# An antibody Fv against AcmA

The target is aklanonic acid methyl ester cyclase AcmA, from Streptomyces galilaeus: MSEQIAAVRRMVEAYNTGKTDDVADYIHPEYMNPGTLEFTSLRGPELFAINVAWVKKTFSEEARLEEVGIEERADWVRARLVLYGRHVGEMVGMAPTGRLFSGEQIHLLHFVDGKIHHHRDWPDYQGTYRQLGEPWPETEHRRP

The starting heavy (HC) and light (LC) chains, each numbered sequentially: VH: EVTLKESGPALVKPTQTLTLTCTFSGFSLDDFWIEAGWIRQPPGKALEWLANILTPDFKLYNPSLKNRLTISKDTSKNQVVLTMTNMDPVDTATYYCARIEIEILDVWGQGTMVTVSS VL: DIQMTQSPSSLSASVGDRVTITCLASEDVGGWLAWYQQKPGKAPKLLIYAASSLESGVPSRFSGSGSGTDYTLTISSLQPEDFATYYCQQTNLTPWTFGGGTKVEIK

Computed backbone of the complex, before any changes:
């Protein structure tokens, strides 16, 4: 089994369980997500743990990522996931609605020294906003 | 070896709907890593991104052209289709399809000229 | 939307010159920046991706650098075939946006 695919599956499990005690085993010390650069200079396992906590805070403790597909190419992994959740926390531009939703996400991960180093994700914002009863903003917004 | 070819060229009257087909050769649109997109360039002007298709169900559109664009792919034909409604003379441009890998437009079609005559 | 400002809009240079083109983003693009070359009547060609990674088959005289909002394309020794228009593009956020272009003319 690919060690890189296994690391991404551990990442998914961390989102599903909310447990981030051991993430340094697969999250690089310089891990970064470009979508967070506006909000933080944090890197590595600490940044990843904050992202996990945000998902649980915003979409409930029962929020769950389900794997649709995952493939490796050299030091890159691309994953197609579905997020299931209940909208219970503040999102940019939207107060909690209490509604259930599901949204497809594309994740692109680059590995350095066998660990996740660069992480991009694209949530289906348009489909999500529609399910929550709000119009999609004219421009793509960034996560917190 | 890898090539993309847009249908056309096209002459379209104002208000009509444009349909462009991009045919991919030398690789499969069914490849897990491959996405596709459309870009246009008005004569003598800069490039403008129009749309990407990541999966059959996950699409991204330029919001300035929202409600006018539809992108789809047919992996059995190795084709990507762009539909643009309510054409106007300002939409006159060369339209390119492109292959996307790791968010990079790494292979472009030759482009097809679309003229909207008033 | 993220605005991409290229400078200069045009330049003239001699074969062998070092040419530098800059691209300024209105907000941080996290290194998700590409450079393209376009010759008259032709489709754009990818030169540089991820700010500094050279695309396969592109001559080593091309290089990219920068971070945050400031990015640079450098041609270390201009060749006759480098006469073209160059575009930067960010892919950090949709809509993906291109710079206005830099036309490089050979003296």
């Amino acid at each position: 089994m690919s060690e890189q695919i296994a690391a991404v599956r551990r990442m998914v499990e961390a989102y599903n369980t909310g447990k981030t005690d051991d993430v340094a085993d697969y999250i690089h010390p310089e891990y970064m997500n470009p979508g967070t650069l506006e909000f933080t200079s944090l890197r590595g396992p600490e940044l990843f743990a904050i992202n996990v906590a945000w998902v649980k805070k915003t979409f409930s403790e029962e929020a769950r990522l389900e794997e649709v597909g995952i493939e490796e190419r050299a030091d890159w992994v691309r994953a197609r996931l579905v997020l299931y959740g209940r909208h219970v926390g503040e999102m940019v531009g939207m107060a909690p609605t209490g509604r259930l939703f599901s949204g497809e996400q594309i994740h692109l991960l680059h590995f350095v020294d066998g660990k996740i180093h660069h992480h991009r994700d694209w949530p289906d914002y348009q489909g999500t906003y529609r399910q929550l009863g709000e119009p999609w903003p004219e421009t793509e917004h960034r996560r917190p | 070896e890898v090539t993309l070819k847009e249908s056309g060229p096209a002459l379209v009257k104002p208000t009509q709907t444009l349909t462009l087909t991009c045919t991919f050769s030398g690789f499969s649109l069914d490849d897990f890593w491959i996405e596709a997109g459309w870009i246009r360039q008005p004569p003598g002007k800069a490039l403008e991104w129009l749309a990407n298709i990541l999966t059959p169900d996950f699409k991204l559109y330029n919001p300035s052209l929202k409600n006018r664009l539809t992108i789809s792919k047919d992996t059995s034909k190795n084709q990507v289709v762009l539909t643009m409604t309510n054409m106007d003379p300002v939409d006159t441009a060369t339209y390119y399809c492109a292959r996307i890998e790791i968010e990079i437009l790494d292979v472009w079609g030759q482009g097809t000229m679309v003229t909207v005559s008033s | 939307d993220i605005q991409m400002t290229q400078s200069p809009s045009s330049l003239s240079a001699s074969v062998g010159d070092r040419v530098t083109i800059t691209c300024l983003a209105s907000e941080d693009v996290g290194g998700w920046l590409a450079w393209y070359q376009q010759k008259p009547g032709k489709a754009p060609k990818l030169l540089i991706y991820a700010a500094s990674s050279l695309e396969s088959g592109v001559p080593s005289r091309f290089s990219g650098s920068g971070s945050g909002t400031d990015y640079t394309l450098t041609i270390s020794s201009l060749q006759p075939e480098d006469f073209a228009t160059y575009y930067c593009q960010q892919t950090n956020l949709t809509p993906w946006t291109f710079g206005g272009g830099t036309k490089v003319e050979i003296k």

Every structure and outcome here is a model's prediction, and none comes from an experiment.

## The light-chain loops

Problem 1. Weaker or stronger: the binder with LC Gly30 to Asp?

Solution. Much stronger, by prediction, and this becomes the reference, the design to beat. Glycine grazes target Leu37 and His118, and aspartate only grazes target Met32 and His118, so local contacts explain little. The benefit may be indirect: LC Leu93 now packs against target Pro34, and LC Thr94 forms a backbone hydrogen bond with target Arg143.

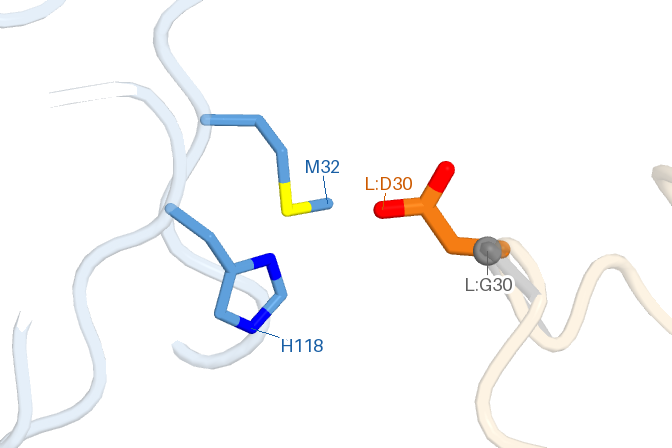
LC Gly30 to Asp near target Met32 and His118, with the old binder laid onto the new pose (old residue gray, new orange, target blue). Each close-up shows one of several predicted models, with close polar atoms joined by dashes; the text counts only contacts that most of the models share.

Problem 2. After LC Asn92 to Glu, does the binder hold the target more or less avidly?

Solution. Apparently neither; predicted binding looks unchanged, and the reference stays. A side-chain hydrogen bond to target Arg120 becomes a salt bridge, while the backbone bond to it persists. Adding a charge here seems to buy nothing.

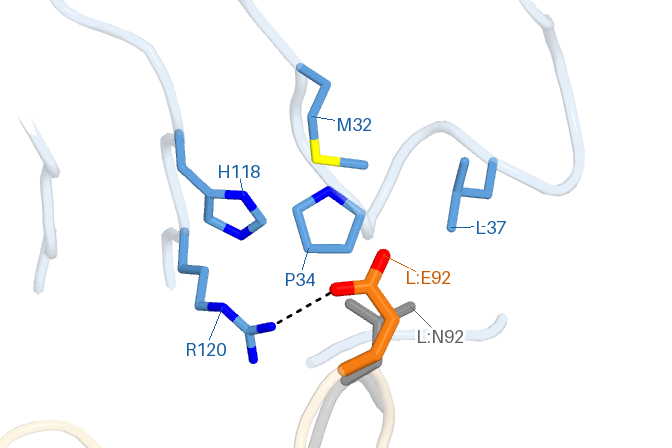
LC Asn92 to Glu, with target Met32, Pro34, Leu37, His118 and Arg120.

Problem 3. Does LC Trp96 to Tyr help or hurt?

Solution. It hurts predicted binding, so tryptophan stays. Tyrosine packs against target Pro144 and hydrogen-bonds to its backbone, where tryptophan hardly reaches. Losses elsewhere may outweigh that: HC Phe58 leaves target Ile106, and LC Trp32 stops packing against target His118.

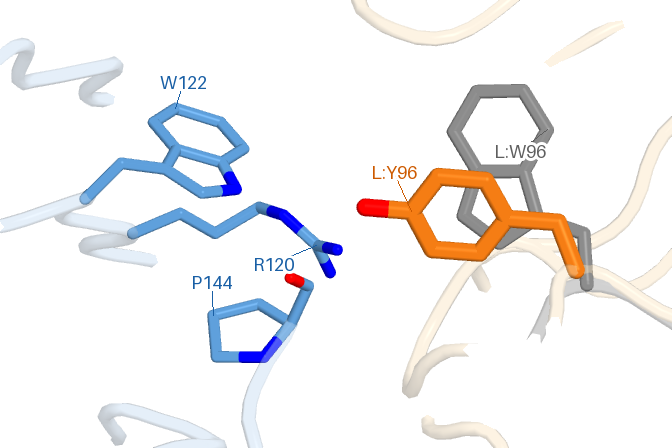
LC Trp96 to Tyr, with target Arg120, Trp122 and Pro144.

## The heavy chain along the target's strands

Problem 4. Weaker or stronger: the binder with HC Trp33 to Thr?

Solution. Far weaker, the model predicts. Tryptophan hydrogen-bonds to target Glu71 and covers target residues 71 to 73, 76 to 78 and Leu108. With threonine, the binder cannot be placed reliably, probably because so small a side chain cannot cover that surface. Tryptophan stays.

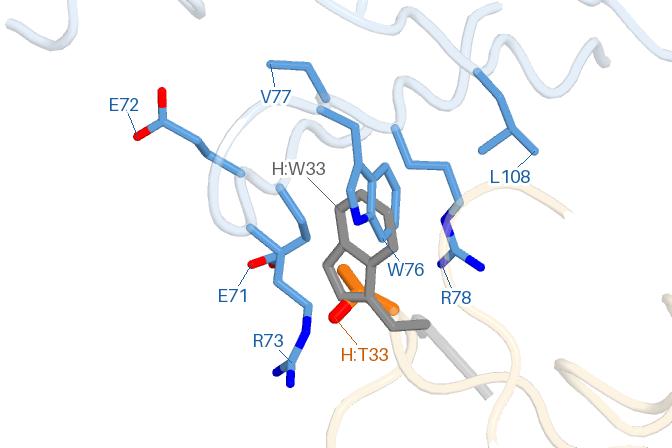
HC Trp33 to Thr, with target Glu71, Arg73, Trp76, Arg78 and Leu108.

Problem 5. After HC Ile102 to Trp, is binding more or less avid?

Solution. About the same in the prediction, so isoleucine remains. Isoleucine touches only target Trp76, whereas tryptophan spreads over the patch that HC Trp33 occupies in the reference. The pose shifts, and HC Trp33 moves toward target Ala79 and Arg80. The contacts seem to be redistributed without net benefit.

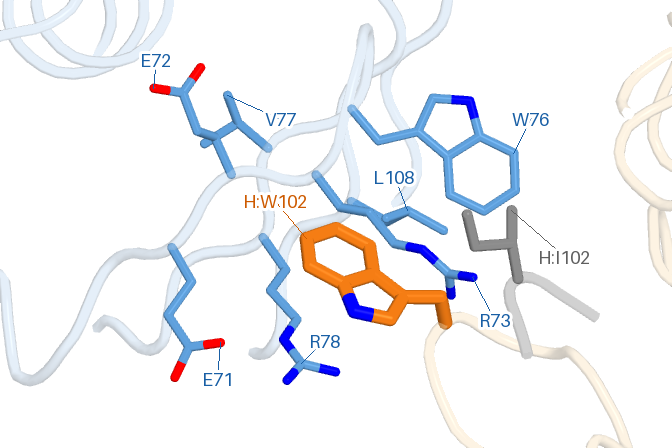
HC Ile102 to Trp, with target Glu71, Arg73, Trp76, Arg78 and Leu108.

Problem 6. Does HC Thr55 to Asp help or hurt?

Solution. It helps predicted binding greatly and is carried forward. Threonine merely brushes target Arg80, while aspartate forms a salt bridge with it. That charge pairing is the likely cause, perhaps aided by new packing of HC Phe32 against target Gly69 and Ile70.

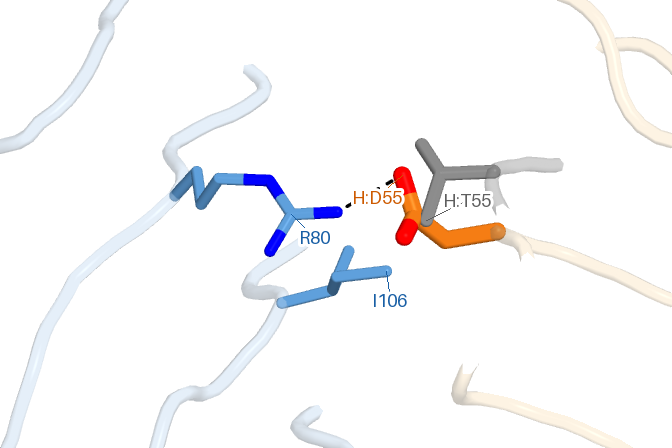
HC Thr55 to Asp, with target Arg80 and Ile106.

## Around the target's arginines

Problem 7. Weaker or stronger: the binder with LC Trp32 to Gln?

Solution. Much weaker, as modelled, and the mutation is dropped. Tryptophan lies against target Trp76, His118 and Arg120 and hydrogen-bonds to the histidine. Glutamine keeps only the packing against that histidine, suggesting that a flexible amide cannot replace the broad ring.

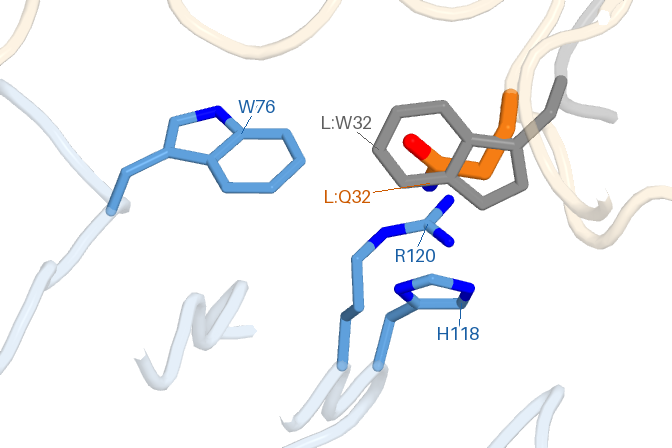
LC Trp32 to Gln, with target Trp76, His118 and Arg120.

Problem 8. After LC Thr94 to Lys, does the binder hold on more or less avidly?

Solution. Neither, it seems; computed binding is similar, and the reference stands. Both residues pair backbone to backbone with target Arg143 and rest against target Pro144. The side-chain hydrogen bond moves from the arginine's backbone to the proline's, plausibly an even trade.

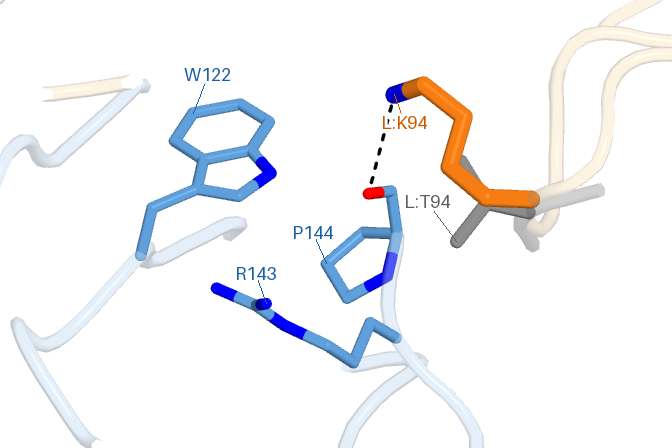
LC Thr94 to Lys, with target Trp122, Arg143 and Pro144.

Problem 9. Does HC Asp55 to Ser help or hurt?

Solution. It hurts badly in the prediction, so aspartate stays. Serine gives up the salt bridge and only skims target Arg80 and Ile106. Both serine and threonine trail aspartate by far, which points to the charge as what matters.

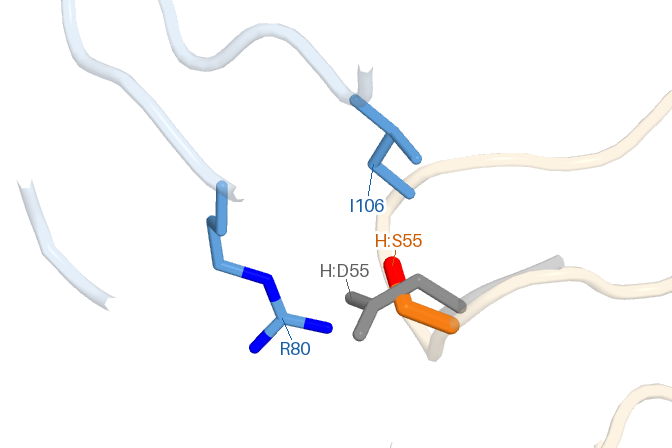
HC Asp55 to Ser, with target Arg80 and Ile106.

Problem 10. Weaker or stronger: the binder with HC Glu101 to Lys?

Solution. Far weaker, by prediction, and glutamate is kept. It forms a salt bridge with target Arg73, whereas the lysine variant yields no trustworthy pose. Reversing the charge presumably turns attraction into repulsion.

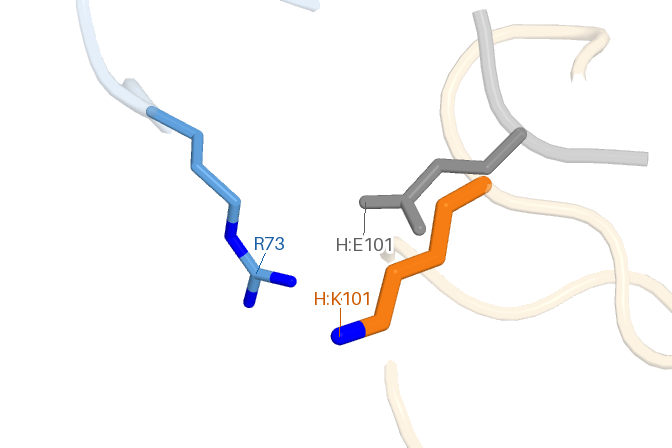
HC Glu101 to Lys, with target Arg73.

## CDR-H1 and CDR-L1

Problem 11. After HC Phe32 to Glu, is binding more or less avid?

Solution. Much less avid, the model suggests, so phenylalanine stays. It lies across target Gly69, Ile70, Glu71, Arg78 and Ala79, with a backbone hydrogen bond to the arginine. Glutamate leaves the pose uncertain. Losing the ring while bringing a negative charge near target Glu71 may be responsible.

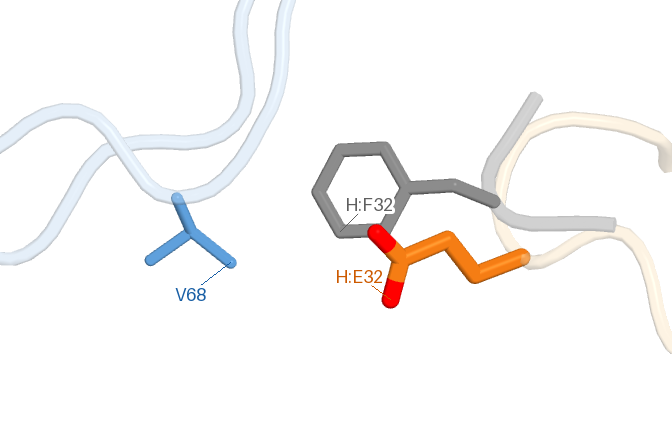
HC Phe32 to Glu near target Val68, with the old binder laid onto the new pose.

Problem 12. Does LC Trp32 to Tyr help or hurt?

Solution. It hurts predicted binding severely and is discarded. Tyrosine still meets target Trp76 and His118 but loses target Arg120, and its hydrogen bonds go to target His110 and His117 instead of His118. The pose shifts too. Together with step 7, this suggests that the site needs tryptophan's particular shape.

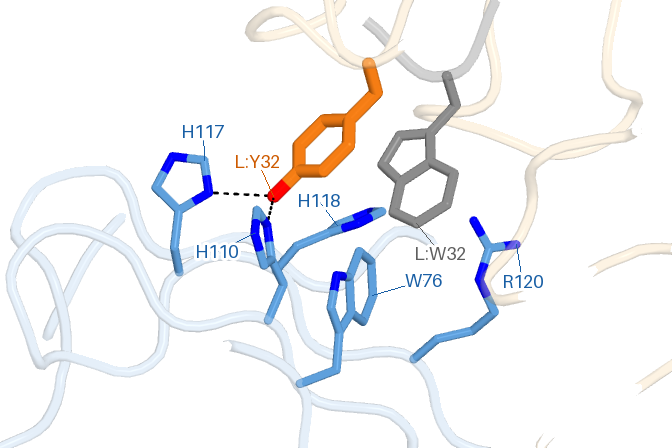
LC Trp32 to Tyr, with target Trp76, His110, His117, His118 and Arg120.

Problem 13. Weaker or stronger: the binder with HC Asp31 to Gln?

Solution. Much weaker, as computed, and the reference stands. Aspartate forms a salt bridge with target Arg73, while neutral glutamine finds no lasting partner. Neighbouring HC Phe32 also loses packing, so the acid may help position the loop.

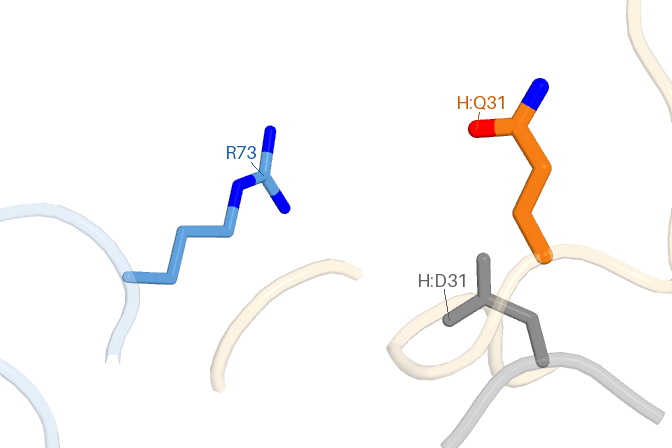
HC Asp31 to Gln, with target Arg73.

## The CDR3 loops and CDR-H1

Problem 14. After LC Leu93 to Ser, does the binder hold the target more or less avidly?

Solution. Far less avidly, by prediction, so leucine remains. It packs against target Pro34 and Arg143, whereas serine only brushes target Arg120 in a shifted pose. Leucine's nonpolar bulk probably helps seat the binder.

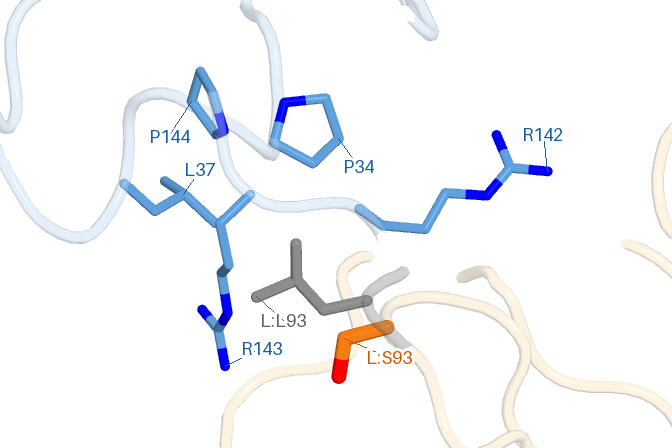
LC Leu93 to Ser, with target Pro34, Leu37, Arg142, Arg143 and Pro144.

Problem 15. Does HC Glu103 to Met help or hurt?

Solution. It hurts in the model, and glutamate stays. Methionine preserves the packing against target Arg120 and Trp122 and adds target Leu108, but cannot form glutamate's salt bridge with the arginine. The extra nonpolar contact apparently fails to repay that loss.

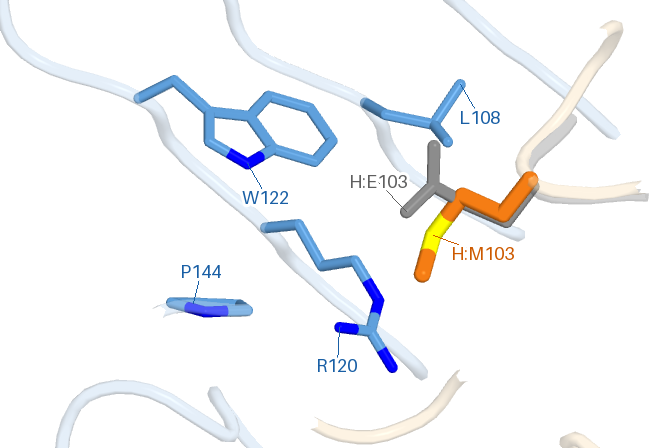
HC Glu103 to Met, with target Leu108, Arg120, Trp122 and Pro144.

Problem 16. Weaker or stronger: the binder with HC Phe32 to Leu?

Solution. Weaker, by prediction, so the reference holds. Leucine retains the backbone hydrogen bond to target Arg78 but loses the ring's packing along the strands. It costs less than glutamate, suggesting that nonpolar character helps and a flat ring helps more.

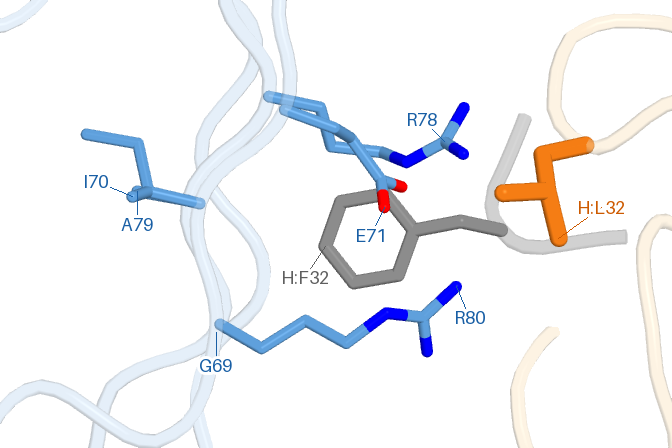
HC Phe32 to Leu, with target Gly69, Ile70, Glu71, Arg78, Ala79 and Arg80.

Problem 17. After HC Glu35 to Asp together with LC Thr94 to Lys, is binding more or less avid?

Solution. Slightly more avid, as modelled, and both mutations enter the reference. The shorter acid keeps the salt bridge to target Arg78 but no longer packs against it. Lysine again moves a hydrogen bond from target Arg143 to Pro144. Lysine alone makes little difference in step 8, so the gain may come from the aspartate or from the combination.

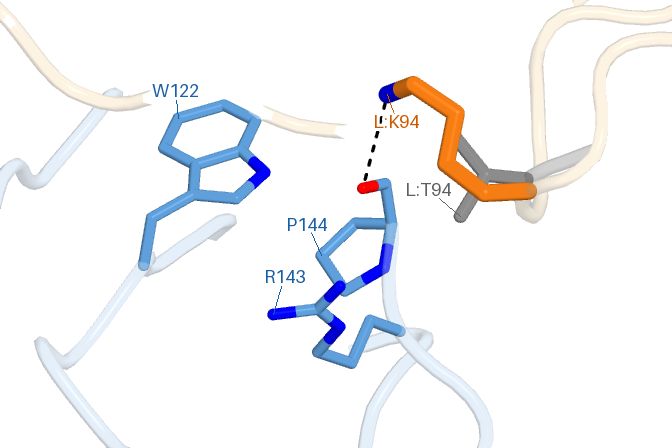
LC Thr94 to Lys, with target Trp122, Arg143 and Pro144.

Problem 18. Does LC Asn92 to Phe help or hurt?

Solution. It helps predicted binding slightly and is kept. Phenylalanine gives up the side-chain hydrogen bond to target Arg120, retains the backbone one, and settles against target Met32, Pro34 and Leu37. Covering this nonpolar patch seems a little more useful than the salt bridge of step 2.

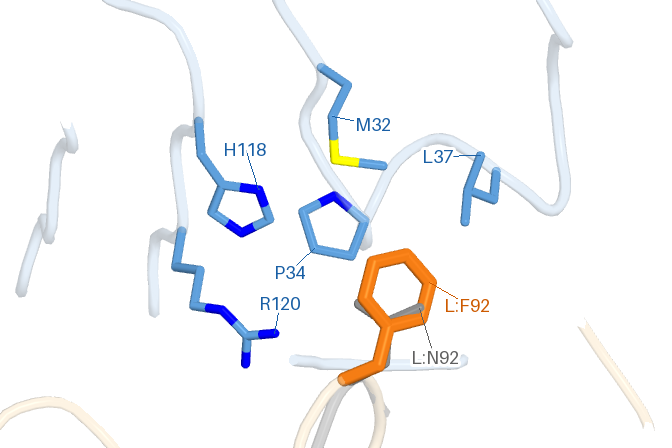
LC Asn92 to Phe, with target Met32, Pro34, Leu37, His118 and Arg120.

## The whole interface

The best design, predicted to bind far better than the start, carries HC Asp35 and Asp55 with LC Asp30, Phe92 and Lys94: VH: EVTLKESGPALVKPTQTLTLTCTFSGFSLDDFWIDAGWIRQPPGKALEWLANILDPDFKLYNPSLKNRLTISKDTSKNQVVLTMTNMDPVDTATYYCARIEIEILDVWGQGTMVTVSS VL: DIQMTQSPSSLSASVGDRVTITCLASEDVDGWLAWYQQKPGKAPKLLIYAASSLESGVPSRFSGSGSGTDYTLTISSLQPEDFATYYCQQTFLKPWTFGGGTKVEIK

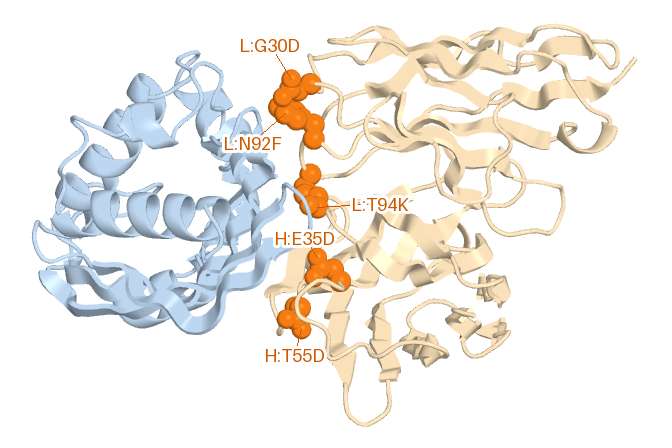
The final complex, with the target pale blue, the binder pale orange and side chains that differ from the start as orange spheres.

What does AcmA want from a binder? The predictions favor acids facing its arginines: HC Asp31 and Glu101 for target Arg73, HC Asp55 for target Arg80, and HC Glu103 for target Arg120. The bridges from HC Asp31 and Asp55 do not appear in the final model, so those exact pairings are less certain. Either acid at HC position 35 reaches target Arg78.

They also favor broad rings at HC Phe32, HC Trp33 and LC Trp32, and nonpolar bulk at LC Leu93. LC Asp30 is strongly preferred to glycine, for unclear reasons. LC positions 92 and 94, which bond through their backbones, are more tolerant, with a slight preference for phenylalanine at 92.

The changes to avoid, by these predictions, are neutralizing or reversing the acids, shrinking the rings or the leucine, and replacing LC Trp32 or Trp96 even with tyrosine.